The target was a PepSY domain-containing protein from Metabacillus rhizolycopersici: LISEKEAIAIAKKNITGEVVEIELDEDDGRYEYEMELKTSNGEADITIDAKSGKVVELENDDDNDENDD

The starting binder was an antibody Fv: VH: EVQLQQSGAELVKAGASVKLSCPASGLASSLDFLHWVKQRPEQGLEWIGRIYPGSGKTKFDPKFQGKATITADTSSNTAYLQLSSLTSEDTAVYYCARSEDDALAYWGQGTTLTVSS VL: DIQMTQSSSSFSVSLGDRVTITCKATEDILDSLAWYQQKPGSAPRLLISGASNLETGVPSRFSGSGSGKDYTLSITSLQTEDVATYYCQQGLGIVRTFGGGTKLEIK

Structure prediction before any mutation:
Amino acid sequence: LISEKEAIAIAKKNITGEVVEIELDEDDGRYEYEMELKTSNGEADITIDAKSGKVVELENDDDNDENDD
Amino acid sequence: EVQLQQSGAELVKAGASVKLSCPASGLASSLDFLHWVKQRPEQGLEWIGRIYPGSGKTKFDPKFQGKATITADTSSNTAYLQLSSLTSEDTAVYYCARSEDDALAYWGQGTTLTVSS
Amino acid sequence: DIQMTQSSSSFSVSLGDRVTITCKATEDILDSLAWYQQKPGSAPRLLISGASNLETGVPSRFSGSGSGKDYTLSITSLQTEDVATYYCQQGLGIVRTFGGGTKLEIK
């Protein structure tokens, strides 16, 4: 499996912020890193496949986000 | 104005515990991470750990696991560092700092802890 | 954990010198690198974040550069107030780590 640091590095390529929490979780024999990050505009969640390092899910919970014209 | 006003110097006996305070204006409202950093006399900086006040979650450098406890009281806008089982190796200046992204942008003035035999 | 190495613990310098301080990480830290200045008896002061972003109020003679594992702090035309110890710090990992520091001393 990729290391916790490798997972954080991948997450920070996708999200600018500080990691609040990281967990390695198993789902049907697959391992995933689940992370929450504090961003300047709120919080974001990202899930990374622990074997491949691919981003499985990315959810930005930014309640203050505005239109970016 | 100083945003991080740390408690005054402490002189404590080996084997005791100490709790250092870091009143941080806006701690409850900003929800910024608050960090603690150790610096022994004429030595470099060592990151101890940090707290996210929004959840109370903490993370520590492994070498401070079991030595340090970090808490925050959002009602008083104060973070705390507790050090247990003090030895001469704990004699140091302890800084609190608030991060902005990945950098420690705002630093307290430091609290000097002296551990006597 | 990510280790940070500043290969020089001290430099003997003269006023007006161009000074270059290096910092090496054991892993790619994606420009998540800060530089701090510390004078005796004082808390560290953030100079540079994100490897190259000059903090407000820091003189323009300071600059940061580098990428990946290798980072540099430069001071052009050294002033007396720049005599201090300089630390790098990585912020990529949850556990933050500092370099060992580089002290500037007047020759």
């Amino acid at each position: 499996l990729i290391s916790e640091k490798e997972a954080i590095a991948i997450a920070k390529k996708n999200i600018t912020g500080e990691v609040v929490e990281i967990e390695l979780d198993e789902d049907d024999g697959r391992y995933e890193y689940e992370m929450e990050l504090k961003t300047s505009n709120g919080e974001a969640d990202i899930t990374i496949d622990a074997k491949s390092g691919k981003v499985v899910e990315l959810e930005n919970d930014d309640d203050n986000d505005e239109n970016d014209d | 104005e100083v945003q991080l006003q740390q408690s005054g110097a402490e002189l404590v006996k080996a084997g005791a515990s100490v709790k250092l305070s870091c009143p941080a204006s806006g701690l409850a409202s900003s929800l910024d991470f608050l960090h603690w950093v150790k610096q022994r006399p004429e030595q470099g900086l060592e990151w101890i750990g940090r707290i996210y006040p929004g959840s109370g979650k903490t993370k520590f450098d492994p070498k401070f696991q079991g030595k340090a406890t970090i808490t925050a009281d959002t009602s008083s806008n104060t973070a705390y560092l507790q050090l247990s089982s003090l030895t001469s190796e704990d004699t140091a200046v302890y800084y609190c700092a608030r991060s902005e992204d990945d950098a420690l942008a705002y630093w307290g003035q430091g609290t000097t802890l002296t551990v006597s035999s | 954990d990510i280790q940070m190495t500043q290969s020089s613990s001290s430099f003997s310098v003269s006023l007006g010198d161009r000074v270059t301080i290096t910092c090496k990480a054991t892993e790619d830290i994606l420009d998540s690198l800060a530089w701090y200045q510390q004078k005796p008896g004082s808390a560290p002061r953030l100079l540079i974040s994100g490897a190259s972003n000059l903090e407000t109020g820091v003189p323009s003679r300071f600059s940061g550069s580098g990428s990946g594992k290798d980072y540099t702090l430069s001071i052009t035309s050294l002033q007396t107030e720049d005599v201090a110890t300089y630390y790098c710090q990585q912020g990529l990992g949850i556990v933050r780590t500092f370099g060992g520091g580089t002290k500037l001393e007047i020759k």

Residues are numbered sequentially along each chain, and binder residues are marked VH or VL. The site spanned a target helix bearing K5, I8, A9 and K12, and strands bearing E18, V19, V20, K38 and E43. VL covered the helix and reached E18 and V19, while VH lay mainly over the strands. All structures and effects described here were computed, not measured. Each mutant was built on, and compared with, the best design so far, called the parent sequence.

## Mutant 1: VL L30Y and L92Q

VL L30 rested against target A9 and K13, while VL L92 touched A9 and K12 and hydrogen-bonded to K12 through its backbone. The double mutant was predicted to bind about as well as the parent sequence, which was retained. VL Y30 touched only A9, and VL Q92 hydrogen-bonded to the K5 backbone, so gains and losses may have cancelled.

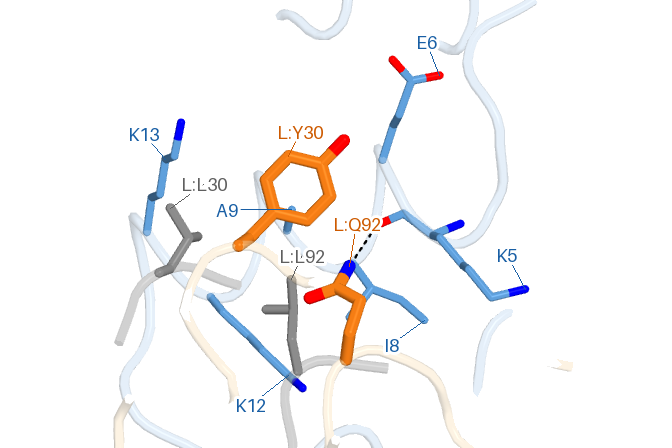
VL L30Y and L92Q, with old side chains in gray, new ones in orange, and target residues including K5, A9 and K12 in blue. Throughout, dashed lines are the polar contacts of just the one model drawn; the description keeps to bonds found in a majority of the models.

## Mutant 2: VH F33I and D102G

VH F33 lay against target E18, V20 and K38. VH D102 formed a salt bridge with K12 but sat near the like-charged E18. Predicted binding improved, and this mutant became the parent sequence.

VH I33 kept the same partners, while VH G102 only grazed E18. VH D32 gained a salt bridge to K38 and VL I94 reached V20 and E21, although VH R50 lost its hydrogen bond to V19. Relief of repulsion with E18 was a plausible cause, but neither mutation was tested alone.

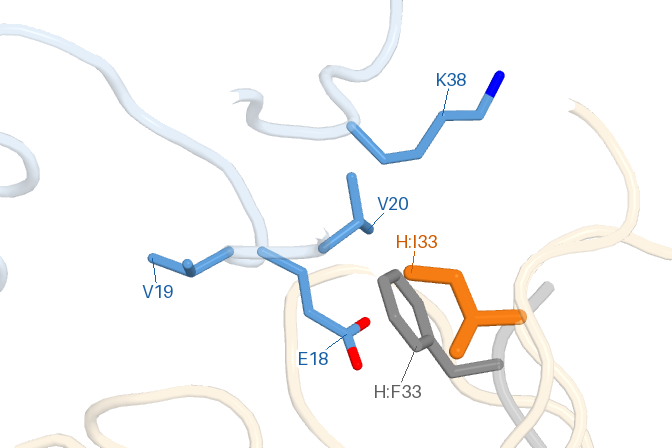
VH F33I beside target E18, V19, V20 and K38.

## Mutant 3: VH D32Q and G102H

VH D32 paired with target K38, and VH G102 scarcely met E18. The prediction classed these mutations as affinity-reducing, and they were dropped. VH H102 lay against K12 and E18 and hydrogen-bonded to the G17 backbone, but VH Q32 hardly reached K38, and VL I94 left V19 and V20. The lost charge pair and hydrophobic packing probably outweighed the additions.

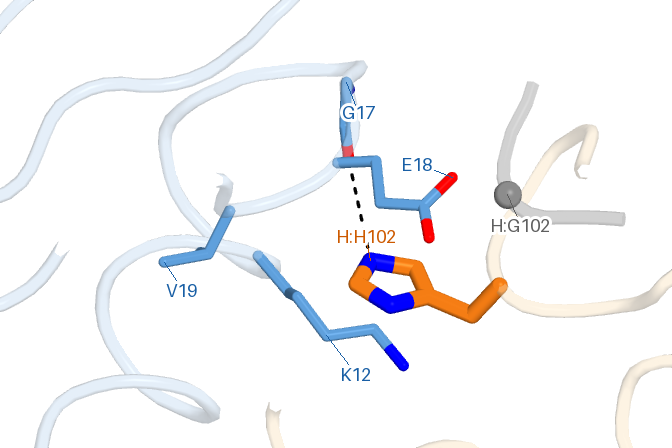
VH G102H beside target K12, G17 and E18.

## Mutant 4: VL L30K

VL L30 rested on target A9. Following its change to lysine, the binder was expected to bind far less tightly, and the parent sequence stood. The mutant could not be placed reliably on the target. A positive charge may have been poorly suited to a helix already carrying K5, K12 and K13.

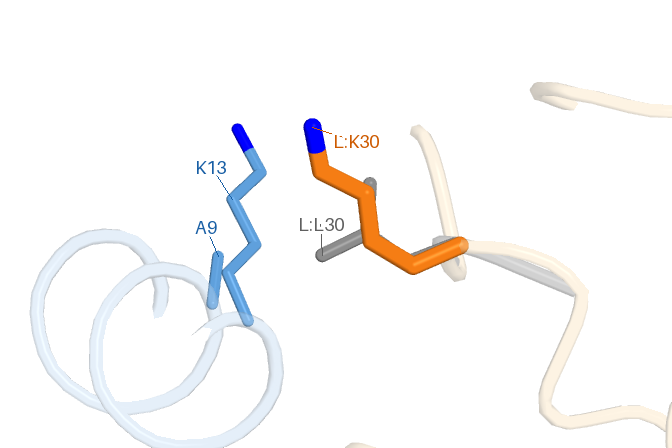
VL L30K, overlaid on the parent pose, near target A9 and K13.

## Mutant 5: VH G102Y and VL E27Q

VH G102 and VL E27 made only glancing contact with target E18 and K5, respectively. The calculation flagged a large affinity loss, and the pair was discarded. No dependable binding geometry emerged. Tyrosine may have crowded E18, or glutamine may have given up a useful attraction to K5.

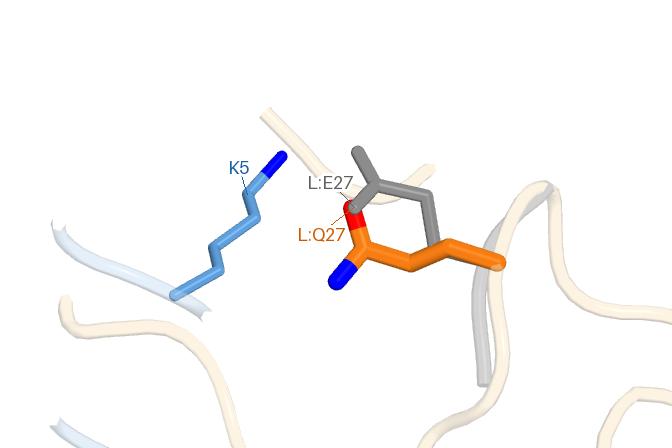
VL E27Q, overlaid on the parent pose, near target K5.

## Mutant 6: VH Y52L, VL L30I and VL L92Q

VH Y52 covered target V20 and E43, hydrogen-bonding to the latter. VL L30 touched A9, and VL L92 brushed I8 and K12. This variant was expected to bind less tightly than the parent sequence and was set aside.

VL I30 added contact with K13, and the VL Q92 backbone bonded to K12. VH L52 touched V20 and E21, while VL I94 lost V20. Leucine has no hydroxyl to offer E43, which may have contributed.

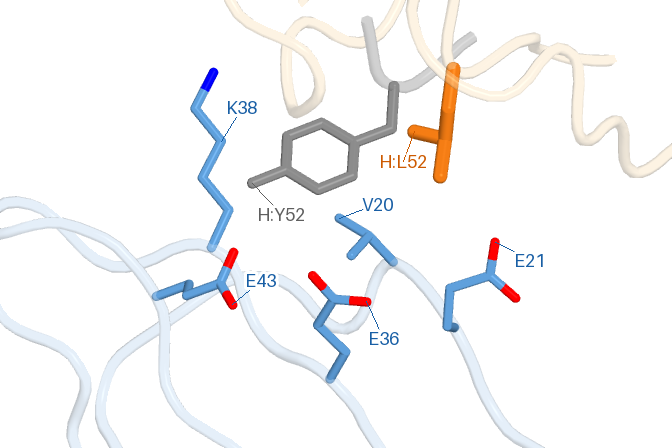
VH Y52L among target V20, E21, K38 and E43.

## Mutant 7: VL L92W

VL L92 lay just within reach of target I8 and K12. With tryptophan there, the binder was predicted to hold the target much more loosely, and the mutation was rejected. The modelled arrangement was too uncertain to assign contacts, though the indole may have been too bulky beside the helix.

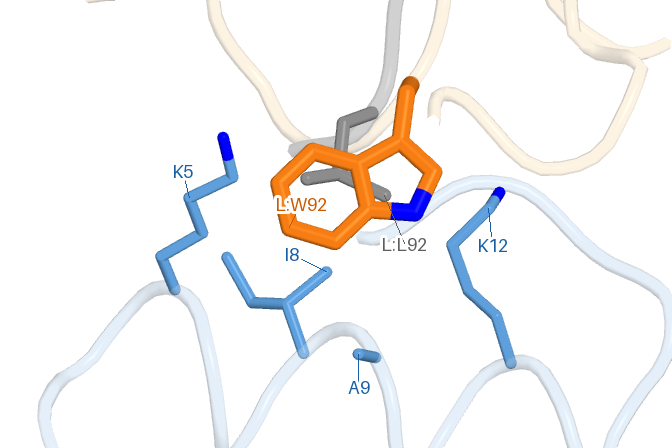
VL L92W near target K5, I8, A9 and K12.

## Mutant 8: VL L30Y

VL L30, which touched target A9, was changed to tyrosine, this time alone. Relative to the parent sequence, the mutant was predicted to bind better, and it was carried forward.

VL Y30 still touched A9, so the contacts did not explain the gain, although a broad ring may cover a small alanine more fully. Mutant 1 had included the same mutation, but with VL L92Q and a different VH, either of which could have masked its benefit.

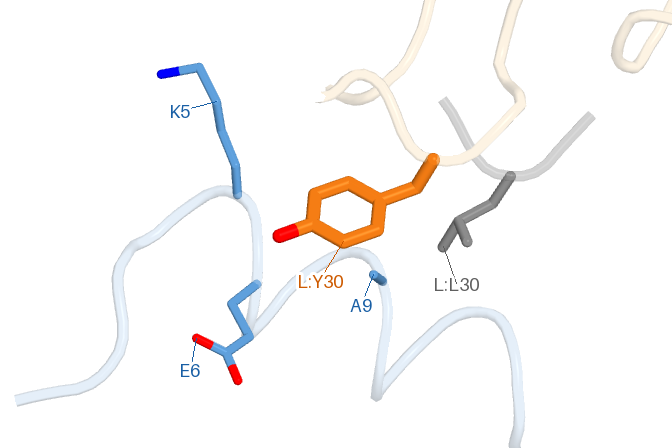
VL L30Y beside target K5, E6 and A9.

## Mutant 9: VH H35P, VH R50S and VL E27F

VH H35 grazed target E18, VH R50 touched V20 and bonded to its backbone, and VL E27 now formed a salt bridge with K5. The combination was computed to be strongly affinity-reducing and was not kept. Its placement was unreliable. Proline may have distorted a VH strand, while the other mutations removed side chains that had made polar contacts.

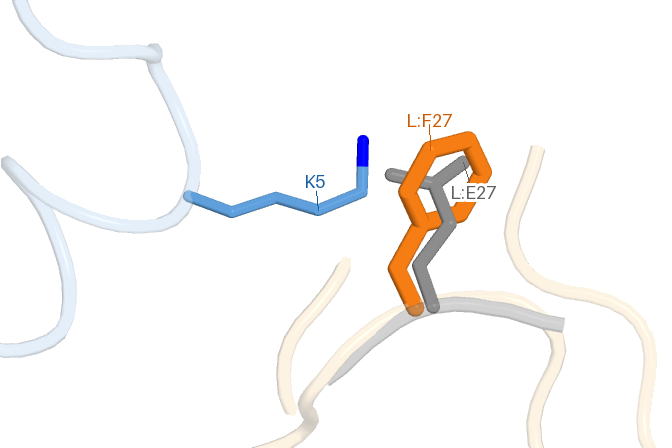
VL E27F, overlaid on the parent pose, near target K5.

## Mutant 10: VH D32E

In this parent sequence, VH D32 only just reached target K38. After the mutation, predicted binding was about as tight as before, so aspartate stayed. VH E32 formed a salt bridge with K38, but the cost of ordering a longer side chain may have offset it.

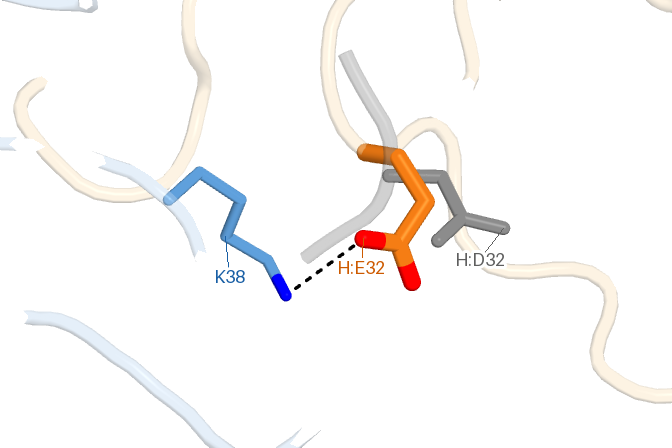
VH D32E beside target K38.

## Mutant 11: VL G93I

VL G93 lightly contacted target I8 and V19. The prediction pointed to a large loss of affinity, and glycine was retained. VL I93 reached K5, but the neighbouring VL L92 lost its backbone hydrogen bond to K12. Glycine permits backbone angles that isoleucine disfavors, so the mutation probably reshaped the loop.

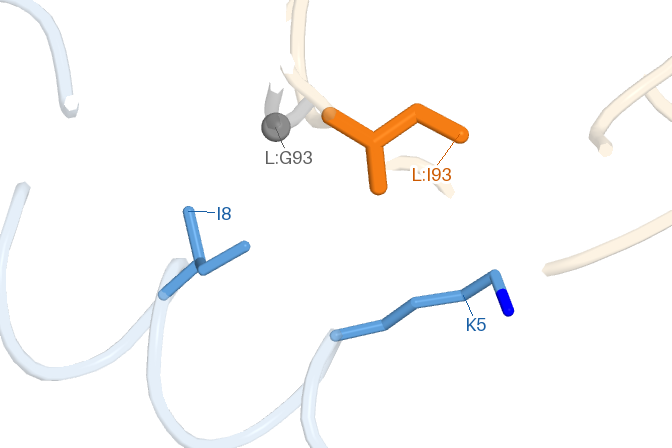
VL G93I beside target K5 and I8.

## Mutant 12: VH I33W and S99R

VH I33 sat against target E18, V20 and K38, and VH S99 hydrogen-bonded to E18. The variant was expected to bind far less tightly than the parent sequence and was discarded. No trustworthy complex was obtained. Although arginine complements glutamate in charge, two enlarged side chains may have overfilled the space around E18.

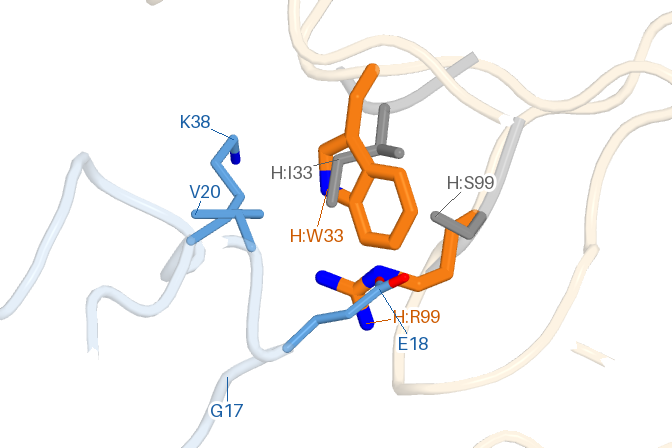
VH I33W and S99R, overlaid on the parent pose, near target E18, V20 and K38.

## Mutant 13: VH Y52H, VH G54H and VL I94M

VH Y52 contacted target V20, K38 and E43, VH G54 had no stable partner, and VL I94 lay along V19, V20 and E21. Modelled binding was much looser, and the parent sequence was kept.

VH H52 still touched V20 and bonded to E43 but lost K38, and VH H54 found no lasting contact. VL M94 lost E21, VH I33 left V20, and the VH G102 backbone lost a bond to E18. Together these changes suggested a poorer fit across the strands.

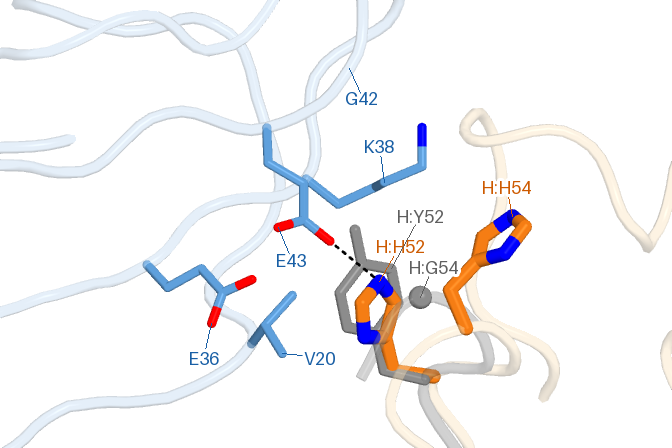
VH Y52H and G54H near target V20, K38 and E43.

## Mutant 14: VH G54K, VH D101N and VL R96F

VH G54 lacked a consistent contact, VH D101 skimmed target G17 and E18, and VL R96 formed a salt bridge with E18. The calculation indicated an affinity gain, and this mutant became the parent sequence.

VH K54 formed a salt bridge with E43, and VH N101 hydrogen-bonded to the G17 backbone. VL F96 hardly touched E18, and VL I94 lost V20. The new polar contacts, with one less acid near E18, may have outweighed these losses, but individual contributions remained unresolved.

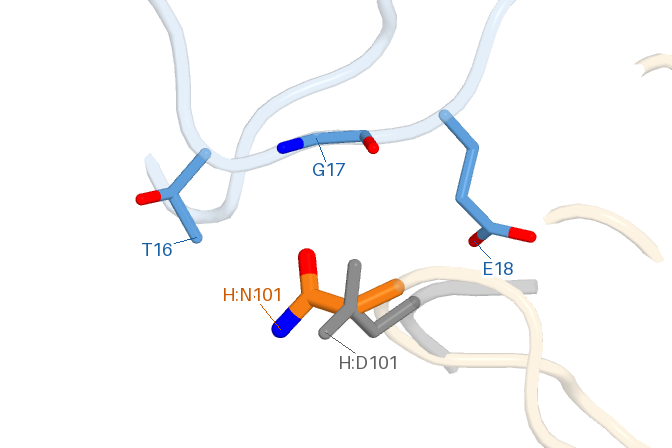
VH D101N beside target T16, G17 and E18.

## Mutant 15: VH L31R and S99H

VH L31 brushed target K38, and VH S99 hydrogen-bonded to E18. The mutant was predicted to be strongly affinity-reducing and was rejected.

VH R31 hydrogen-bonded to K38 and the backbone of T39, S40 and G42, while VH H99 and the VH N101 backbone bonded to E18. However, VH I33 lost its packing against E18, as did VH Y52 against E43. The contacts did not readily explain so large a loss, though bulk at VH 99 was again a possible cause.

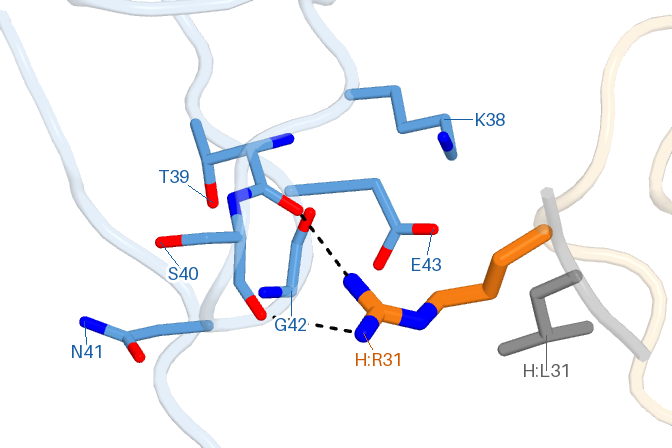
VH L31R beside target K38, T39, S40 and G42.

## The resulting design

Mutant 14 was the best overall and was predicted to bind far better than the starting Fv. It carried VH F33I, G54K, D101N and D102G, with VL L30Y and R96F.

Its sequence was: VH: EVQLQQSGAELVKAGASVKLSCPASGLASSLDILHWVKQRPEQGLEWIGRIYPKSGKTKFDPKFQGKATITADTSSNTAYLQLSSLTSEDTAVYYCARSENGALAYWGQGTTLTVSS VL: DIQMTQSSSSFSVSLGDRVTITCKATEDIYDSLAWYQQKPGSAPRLLISGASNLETGVPSRFSGSGSGKDYTLSITSLQTEDVATYYCQQGLGIVFTFGGGTKLEIK

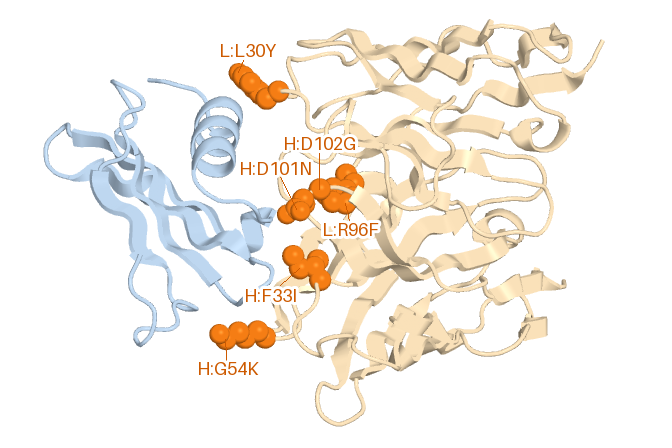
The final complex, with the target in pale blue, the binder in pale orange, and side chains that differ from the start as orange spheres.

Over the target strands, the predictions favored moderate hydrophobic side chains, with VH I33 against V20 and VL I94 against V19, alongside VH Y52, which both packed and bonded to E43. Complementary charges surrounded them: VH D32 faced K38, VH K54 faced E43, and VH K57 faced E21. VH R50 bonded to the V19 backbone. Near G17 and E18, the favored residues were small and neutral, namely VH S99, N101 and G102.

Along the target helix, the predictions favored tyrosine at VL 30 over E6 and A9, an acid at VL 27 opposite K5, and a VL G91, L92 and G93 loop that presented its backbone to K12. Lysine at VL 30, tryptophan at VL 92 and isoleucine at VL 93 were the clearest things to avoid. Large side chains at VH 99 or 102 and replacement of VH Y52 also appeared unfavorable, although these were tested only alongside other mutations.